# A nanobody against a peptidylprolyl isomerase, mutation by mutation

A phenylalanine on a helix, with a loop methionine close by, was the landmark of this site on a peptidylprolyl isomerase from Oscillatoriales. From that hydrophobic pair, the site ran across strands carrying aliphatic and acidic side chains to a largely polar stretch of helix.

Target sequence: MANPFLTVNDEPIILGQALKYLQAAGKLQPMVTDILREYILDRELQSRTDLEIPPASIEQSVVNFRLERNLSDPQAFQQWLESNRMTYEAFHQQIVSGFKREKLKLSIVQPQLEEYFQQRKPALDAVVLSRISLNDYELAETLVSRLKEQESRFEELAREHSITNERSFGGMMGAVGWSTIPDNLKVILQQTPPGQIVGPMEVEGGWCIFRVDEFLEASLDNPQVKQRLQNELFDQWLNQQLQSAKITLNIQE

Starting nanobody: QVQLVESGGGLVQPRGSLRLSCAASGFTFSSAAMSWYRQAPGKEREMVSTILRSGSTANYSDSVKGRFTISRDNAKNTVYLHMNSLKPEDTAVYYCNAYSPGISPWGQGTQVTVSS

Computed backbone of the complex, before any changes:
């Protein structure tokens, strides 16, 4: 007799049936993936002897945890542990485990991070771009001339003449990822100093004048970019571990 | 964690003024272009104003040009929207957005209500 995973109004649900419910809901595969990732991490942590965590780092994390939850009072902290059915040793080991998992992750990704960033940079970089869209080439040439002679402002001409929605913002499209810009236009725009225009250019049955407003370059000094790329590299490593393993899903009725 | 928190909204009479603030954390604020958007009931979210990283270039929608001023203080990681000559049509939830390479976070919004 298998132990129930859940009990609903005294009706037992064993783990096999619960998995079938997840499968029917289309949610089994994401859960299996999470299980496998935890398995890979656990196996790697068990094999590593180089993941020592300085005791001071652990102590500071405990202090921070208690401060964040208003558990600075030792009695309050002890009651919190008891209400969570946890010894201090179990709590401490969860903190240590978290540090070891992070150290493992960094040891795997750090050697590759700079090269990976350079590979990913073109997809992360963006440009703030403005546009005047027109149906008429002769009008486009006239407007380019007026812009180059500084007789009119780009924003004024966009509002007056452009046929696309951003005309109400003086032509500003906002930040545009380089991956969404056709390669021939990308090369030209990347060589165009901010404030200068490109055009007229034929764009699918019409004519466009572009202005480069600002280049937005990704940097590893941005903590969010760094963390995103570390996560991507770590995910790649986990997937490689999974691909090298023989995995069989066995759900029994 | 990456966070944008708007404040400064409220109820105001026509032709009144408000200053909205958006405090940013968890990313390099000075590397981002910052925007204000708004969404009136039953309407699509629309861009109100954008300010580039240096603060020297700002764009405005036609509906607010001349009445609203966007500014930023990179030392305080904050972008502002100074709203003057408010009209009932300006009633909306105002959202702060950042565009930083790799992330584009949104705030939860602040309500501005201009009585009719």
């Amino acid at each position: 007799m298998a132990n129930p995973f859940l009990t609903v109004n005294d009706e037992p649900i064993i783990l096999g049936q619960a998995l079938k419910y997840l499968q029917a809901a289309g949610k089994l595969q994401p859960m299996v993936t999470d299980i496998l990732r935890e398995y890979i991490l656990d196996r790697e942590l068990q094999s590593r002897t180089d993941l020592e965590i300085p005791p001071a780092s652990i102590e500071q994390s405990v202090v921070n945890f208690r401060l964040e939850r208003n558990l600075s009072d030792p009695q309050a902290f002890q009651q919190w542990l008891e209400s969570n059915r946890m010894t201090y040793e179990a709590f401490h080991q969860q903190i240590v485990s978290g540090f070891k998992r992070e150290k493992l992750k960094l040891s795997i990704v750090q050697p590759q991070l700079e090269e990976y960033f350079q590979q990913r940079k073109p997809a992360l970089d963006a440009v703030v771009l403005s546009r005047i869209s027109l149906n008429d080439y002769e009008l486009a040439e006239t407007l380019v001339s007026r812009l180059k002679e500084q007789e009119s402002r780009f924003e004024e001409l966009a509002r007056e003449h452009s046929i696309t929605n951003e005309r109400s913002f003086g032509g500003m499209m906002g930040a545009v990822g380089w991956s969404t810009i056709p390669d021939n236009l990308k090369v030209i725009l990347q060589q165009t100093p901010p404030g200068q225009i490109v055009g007229p250019m034929e764009v699918e049955g019409g004519w466009c004048i572009f202005r480069v407003d600002e280049f937005l370059e990704a940097s590893l000094d941005n903590p969010q970019v760094k963390q995103r790329l570390q996560n991507e590299l770590f995910d790649q490593w986990l997937n490689q571990q999974l691909q090298s393993a023989k995995i069989t899903l066995n759900i029994q009725e | 964690q990456v966070q944008l928190v708007e404040s400064g909204g409220g109820l105001v009479q026509p032709r009144g003024s408000l200053r909205l603030s958006c405090a940013a954390s968890g990313f390099t604020f000075s590397s981002a272009a910052m925007s204000w958007y708004r969404q009136a009931p039953g309407k699509e979210r629309e861009m109100v104003s954008t300010i580039l990283r240096s603060g020297s270039t700002a764009n405005y929608s036609d509906s607010v040009k001349g009445r609203f001023t966007i500014s930023r203080d990179n030392a305080k990681n904050t972008v502002y929207l100074h709203m003057n000559s408010l009209k009932p049509e300006d009633t909306a939830v105002y959202y702060c957005n950042a565009y930083s390479p790799g992330i584009s976070p949104w705030g939860q919004g602040t309500q501005v209500t201009v009585s009719s």

All structures here were computer models, and every effect on binding was predicted from them, not measured. Residues are numbered sequentially along each chain, not by an antibody scheme.

In the starting model, the nanobody's framework residues Met47 and Ser61 lay against target Phe169, and its Asp62 formed a salt bridge with target Arg159. CDR2 covered the target's Met172, Val128 and Glu214, while CDR3 reached target Ala175 and the stretch from Leu216 to Arg228. Each mutant was made from the current lead, the best design up to that point, and compared with it.

## 1. P101L

P101L, in CDR3, was predicted to destabilize the complex severely. Pro101 had rested on target Leu216, Glu217 and Ala218, where a strand gives way to a loop, and with leucine there the nanobody could not be placed reliably. Leucine is bulkier and lacks proline's backbone constraint, so crowding or a change in loop shape may have been responsible. Proline stayed.

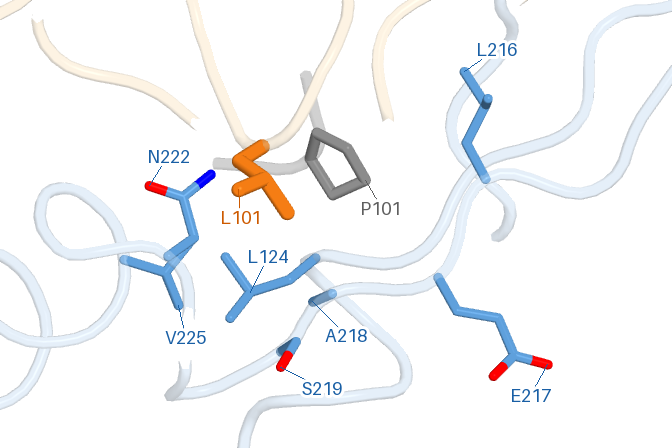
P101L laid onto the earlier design's pose near target Leu216, Glu217 and Ala218, with the old side chain gray, the new one orange and target residues blue. Dashes in these pictures mark polar contacts in a single prediction; some don't hold up in repeat predictions, and the text doesn't count them.

## 2. G102Q

G102Q, at the next CDR3 position, scored far below the starting design. The backbone of Gly102 had hydrogen-bonded to target Arg228, whereas the mutant had no convincing binding mode. Glutamine could in principle make the same backbone bond, so the loop probably needed glycine's small size or conformational freedom. The mutation was dropped.

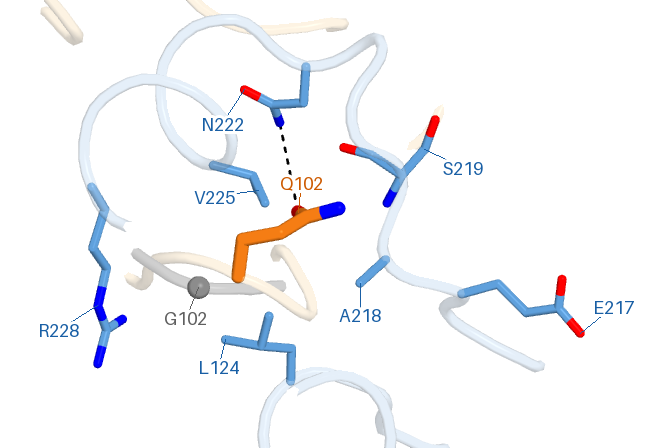
G102Q with nearby target residues, including Leu124, Val225 and Arg228.

## 3. L52E

With L52E in CDR2, predicted affinity was much lower, and the starting design remained the lead. Leu52 had lain against target Val128, Asp213 and Glu214, and the glutamate mutant gave no dependable model of the complex. It likely paid both for removing a hydrophobic partner from the valine and for bringing a negative charge up to acidic side chains.

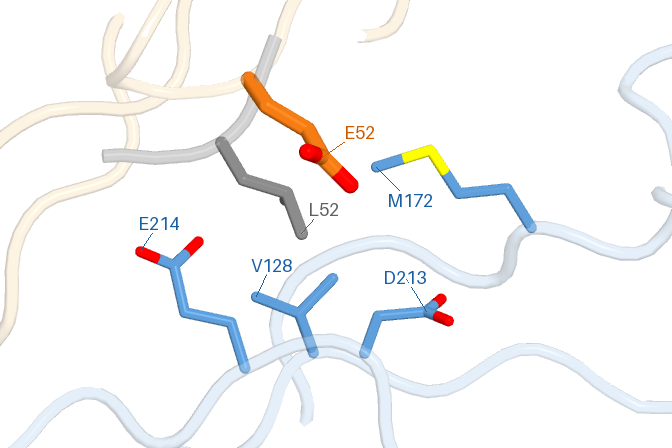
L52E among target Val128, Met172, Asp213 and Glu214.

## 4. I103F

I103F, in CDR3, was predicted to stabilize the complex and became the current lead. Ile103 had contacted target Gln224, and phenylalanine kept that contact while also reaching Asn222. A flat aromatic ring can lie along side-chain amides, which may explain why it suited this polar spot. Over in CDR2, the nanobody's Asn59 gained a hydrogen bond to the backbone of target Phe169, so the benefit need not have been purely local.

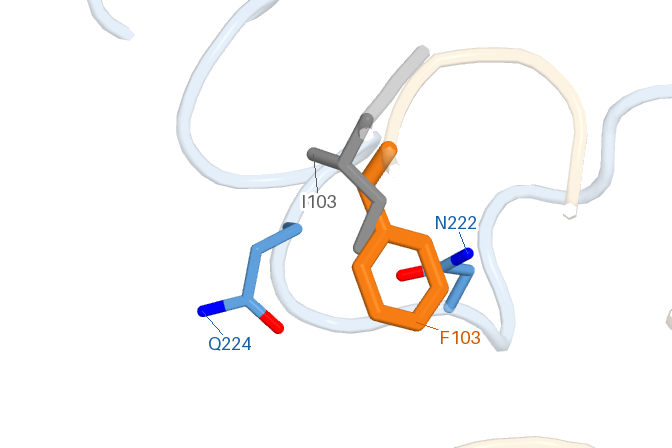
I103F beside target Asn222 and Gln224.

## 5. Y99Q

The CDR3 mutant Y99Q scored below the current lead and was set aside. In the lead, Tyr99 spanned target Ala126, Ala175 and Leu216. Glutamine held on to Ala175 and hydrogen-bonded to its backbone, but gave up the rest of the patch. The nanobody's Arg53 also lost its hydrogen bond to the backbone of target Phe215. The new polar contact apparently did not make up for these losses.

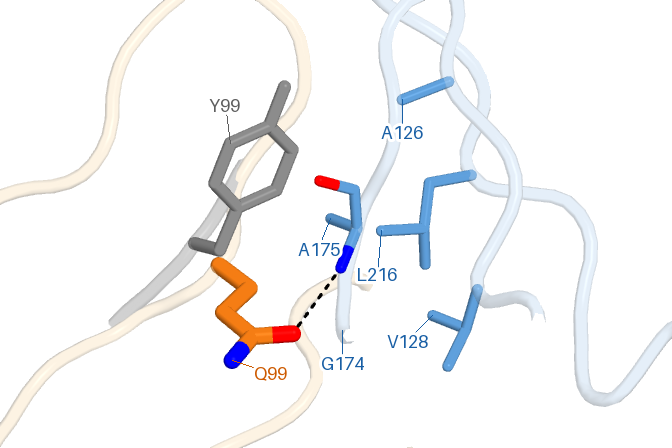
Y99Q near target Ala126, Ala175 and Leu216.

## 6. P101H

P101H lowered predicted affinity sharply and was not kept. Proline's fit against target Leu216, Glu217 and Ala218 gave way to a complex too uncertain to interpret. Histidine and leucine differ greatly in polarity, so their shared result pointed toward size or backbone geometry as the constraint in this part of CDR3.

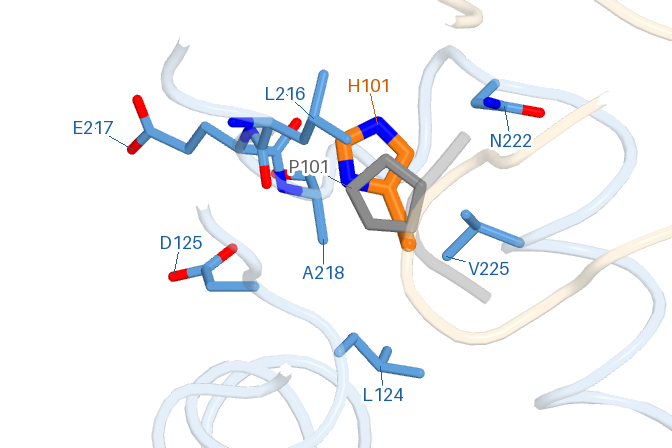
P101H with target Leu124, Leu216, Glu217 and Ala218 among its neighbors.

## 7. S100A

S100A, in CDR3, left predicted affinity essentially unchanged. Ser100 had hydrogen-bonded to target Asn222, which alanine, lacking the hydroxyl, only grazed. That bond seemed to be worth little, as often happens when water can satisfy both partners equally well. With nothing gained, the lead kept its serine.

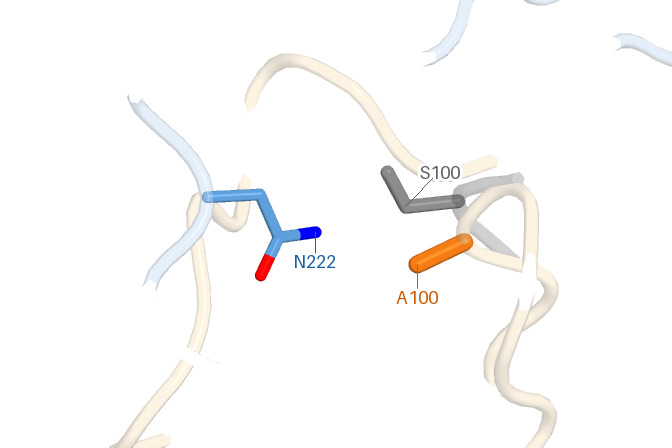
S100A next to target Asn222.

## 8. R53K

The CDR2 mutant R53K scored about level with the current lead, which stayed as it was. Like arginine, lysine lay against target Glu214, bonded to it through its own backbone, and hydrogen-bonded to the backbone of target Phe215. It lacked arginine's salt bridge to Glu214 and its contact with target Leu216. Those interactions therefore looked dispensable, at least while a long, positive side chain remained beside the acidic strand.

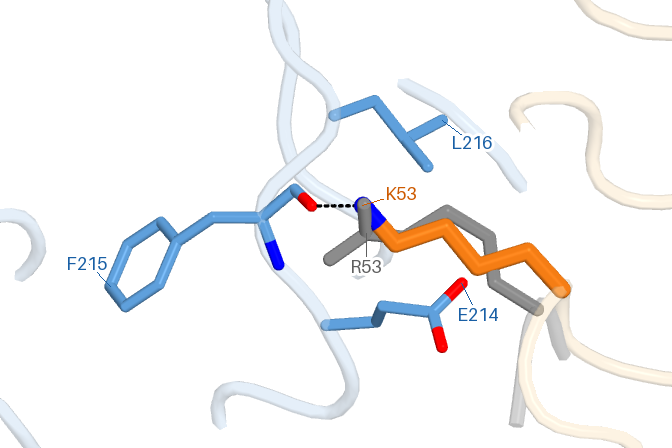
R53K alongside target Glu214, Phe215 and Leu216.

## 9. R53W

R53W, at the same position, was predicted to destabilize the complex greatly. No trustworthy arrangement replaced the one in which Arg53 ran along target Glu214, Phe215 and Leu216. Since lysine had been tolerated, tryptophan's rigid bulk, its lack of charge, or both were the likely cause. Arginine was retained.

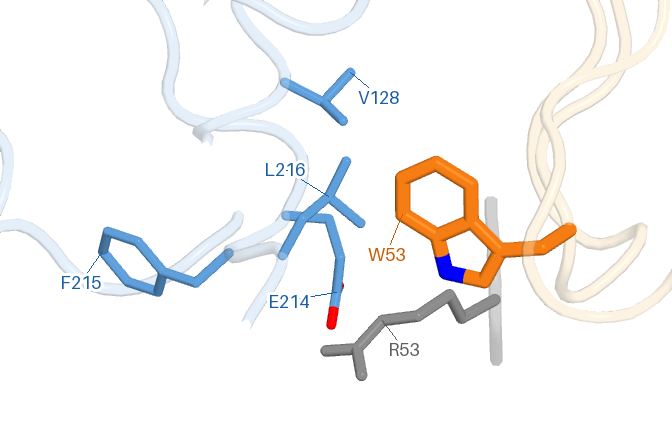
R53W with target Val128, Glu214, Phe215 and Leu216.

## 10. S31I, Y99Q and P101G

Combining S31I in CDR1 with Y99Q and P101G in CDR3 gave higher predicted affinity, and all three mutations passed into the new lead. Ser31 had only brushed target Leu216, and Ile31 made similarly faint contact with Leu216, Ser219 and Asn222. Gln99 again traded tyrosine's broader packing for a hydrogen bond to the backbone of target Ala175, and the nanobody's Arg53 again lost its bond to target Phe215.

Gly101 replaced proline's packing with light contacts over a wider area of the target, including Leu124, Asp125 and Ala126. Its neighbor Gly102 gained a backbone-to-backbone hydrogen bond with target Leu124, so the loop may have settled closer once the proline ring was gone. No single mutation could be credited, although Y99Q had been unfavorable alone, suggesting that its companions offset or altered its effect.

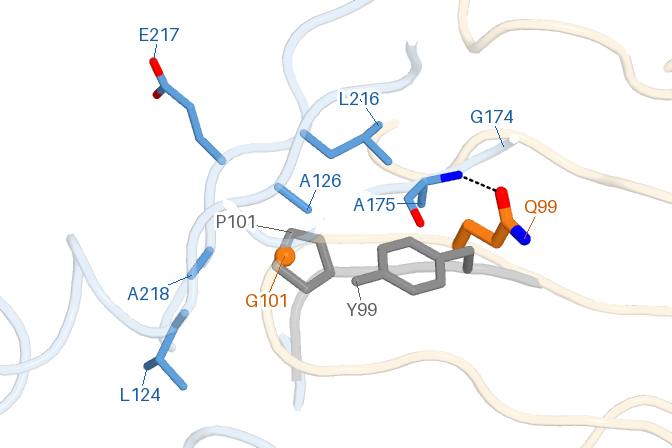
P101G and Y99Q near target Leu124, Ala126, Ala175 and Leu216.

## 11. L52F, Q99Y and S100A

The mutant carrying L52F, Q99Y and S100A scored far below the current lead and was discarded. Its position on the target was uncertain, leaving no new contacts to read. In the lead, Leu52 sat on target Val128, Asp213 and Glu214, while Gln99 and Ser100 bonded to target Ala175 and Asn222, respectively. Tyr99 and Ala100 had each been acceptable earlier, which cast suspicion on the larger ring at 52. Both had been seen only alongside Pro101, however, so the cause remained open.

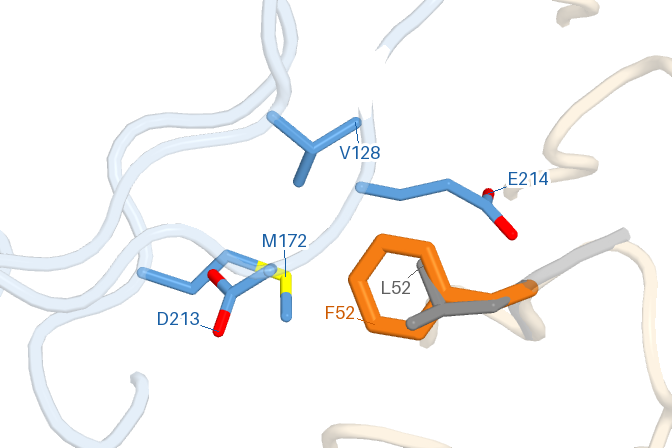
L52F laid onto the earlier design's pose, with target Val128, Met172, Asp213 and Glu214.

## 12. G101S

G101S was predicted to be strongly destabilizing, so glycine stayed. Gly101 had skimmed the target between Leu124 to Ala126 and Leu216 to Ala218, and the serine mutant found no well-defined placement. Bulk alone was an incomplete explanation, because the larger proline had once fitted here. More plausibly, the loop now used a backbone conformation or a close approach that suited glycine.

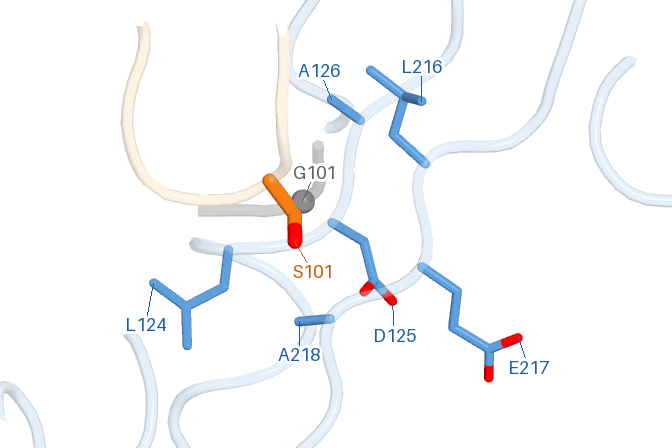
G101S with the target stretches Leu124 to Ala126 and Leu216 to Ala218.

## 13. F27Y, I31L and R53S

With F27Y and I31L in CDR1 and R53S in CDR2, predicted affinity was lower, and the lead was unchanged. The nanobody was modelled in a different pose. Phe27 and Ile31 had lightly touched the target around Asn222, whereas Tyr27 had no consistent partner and Leu31 grazed target Glu59. Ser53 hydrogen-bonded to that same glutamate, and arginine's interactions with target Glu214 were gone. Losing the long, positive side chain may have released the original pose, but the three effects could not be separated.

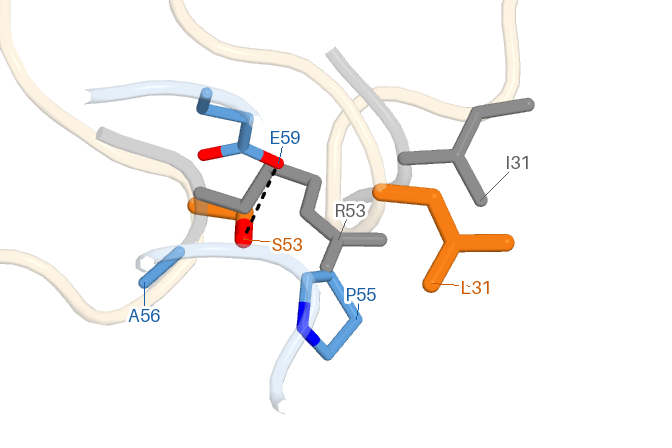
R53S and I31L near target Pro55, Ala56 and Glu59, with the old binder laid onto the new pose.

## 14. F27V, N59E and Q99I

Together, F27V, N59E and Q99I, one in each CDR, scored far below the current lead, and none was kept. Phe27 had made only glancing contacts, but Asn59 had bonded to the backbone of target Phe169 and leaned on Met172, and Gln99 had bonded to the backbone of target Ala175. The mutant yielded no reliable complex. Isoleucine's side chain cannot hydrogen-bond, and glutamate may have been repelled by target Glu155 or Asp213, though neither explanation was tested alone.

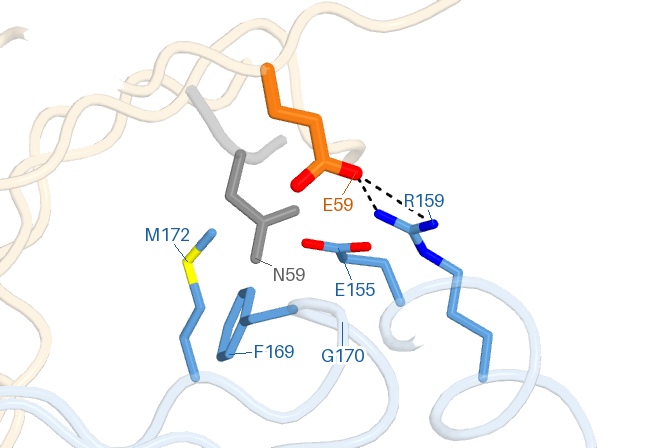
N59E amid target Glu155, Arg159, Phe169 and Met172.

## 15. N59Y

N59Y, in CDR2, scored above the current lead and replaced it. Tyrosine gave up asparagine's hydrogen bond to the backbone of target Phe169, but packed against Phe169, Met172 and Asp213 and hydrogen-bonded to the aspartate. Nearby, the nanobody's Met47 gained contact with target Met172, while its Thr50 lost contact with target Phe169. Tyrosine seemed well matched to this mixed surface, offering a ring to the hydrophobic pair and a hydroxyl to the adjacent carboxylate.

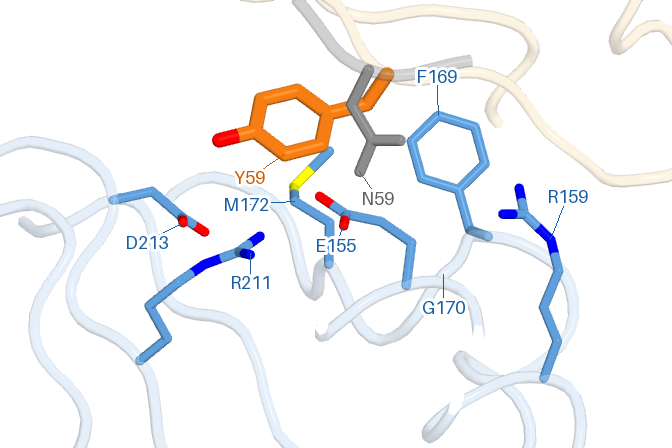
N59Y with surrounding target residues, including Phe169, Met172 and Asp213.

## 16. G101S

G101S, now made in the lead carrying Tyr59, again gave much lower predicted affinity and was rejected. This time the contacts could be read. Where glycine had touched lightly, serine pressed against target Asp125, Leu216 and Ala218 and hydrogen-bonded to the backbones of Glu217 and Ala218. These apparently favorable contacts did not explain the result, though strain in the loop was one possibility.

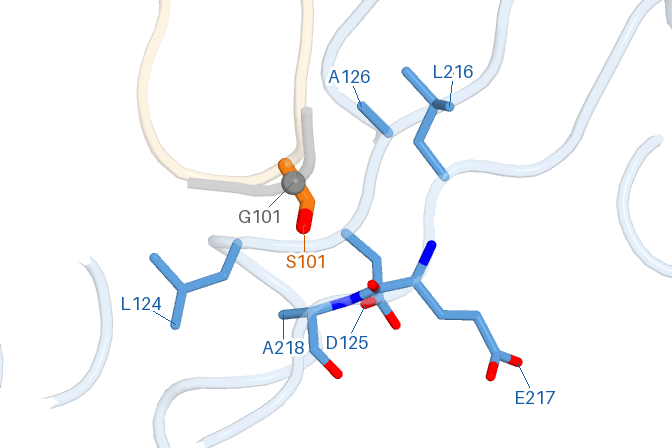
G101S near target Asp125, Leu216, Glu217 and Ala218.

## 17. F27L, I31S and G101K

F27L and I31S in CDR1, together with G101K in CDR3, were predicted to destabilize the complex severely, and the lead stood. In the lead, Phe27 grazed target Gln224, Ile31 rested on target Asn222, and Gly101 lay close to target Leu124 and Ala218. The mutant could not be positioned with confidence. Given the earlier results at 101, lysine was the likeliest cause, although the CDR1 mutations may have contributed.

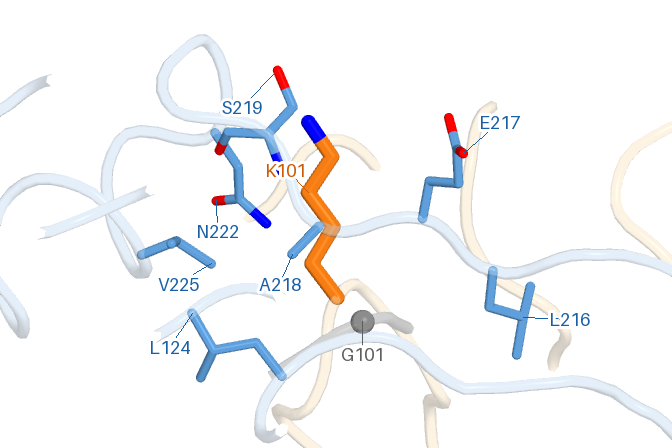
G101K laid onto the earlier design's pose, near target Leu124, Leu216, Ala218 and Val225.

## The final design

The best design was mutant 15, which carried S31I, N59Y, Y99Q, P101G and I103F. It scored far above the starting nanobody, and its interface was predicted with confidence.

Final sequence: QVQLVESGGGLVQPRGSLRLSCAASGFTFSIAAMSWYRQAPGKEREMVSTILRSGSTAYYSDSVKGRFTISRDNAKNTVYLHMNSLKPEDTAVYYCNAQSGGFSPWGQGTQVTVSS

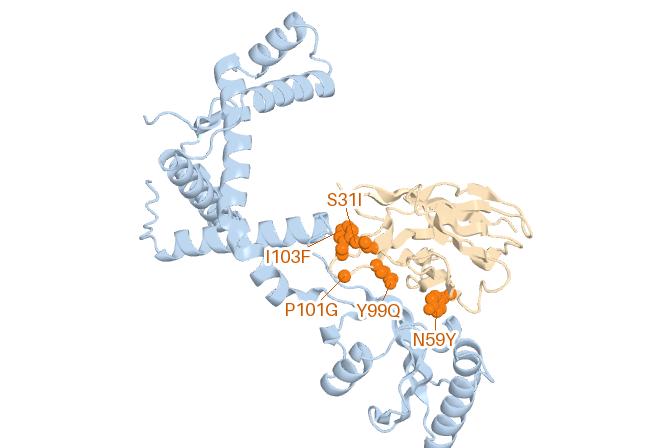
The whole final complex, with the target pale blue, the binder pale orange and the side chains that differ from the start as orange spheres.

## What this target wants from a binder

The predictions favored aromatic side chains at two nanobody positions, each supported by a single mutation: tyrosine at 59, against target Phe169, Met172 and Asp213, and phenylalanine at 103, against target Gln224. Along the strands, they favored leucine at 52 over target Val128, and a long, positive side chain at 53, either arginine or lysine, beside target Glu214. Framework Met47, Ser61 and Asp62 also carried the modelled interface around target Phe169 and Arg159, but were never varied.

In CDR3, the preferred design had glycines at 101 and 102, with the backbone of Gly102 bonding to target Leu124 and Arg228. Position 100 accepted serine or alanine when tested alone. Ile31 and Gln99 were favored only as part of a combination with Gly101, and in isolation tyrosine scored above glutamine at 99.

The predictions argued against glutamate at 52, and less certainly phenylalanine there, as well as tryptophan at 53 and glutamine at 102. Most consistently, they disfavored every residue tried at 101 other than proline or glycine, even one that added hydrogen bonds in the model.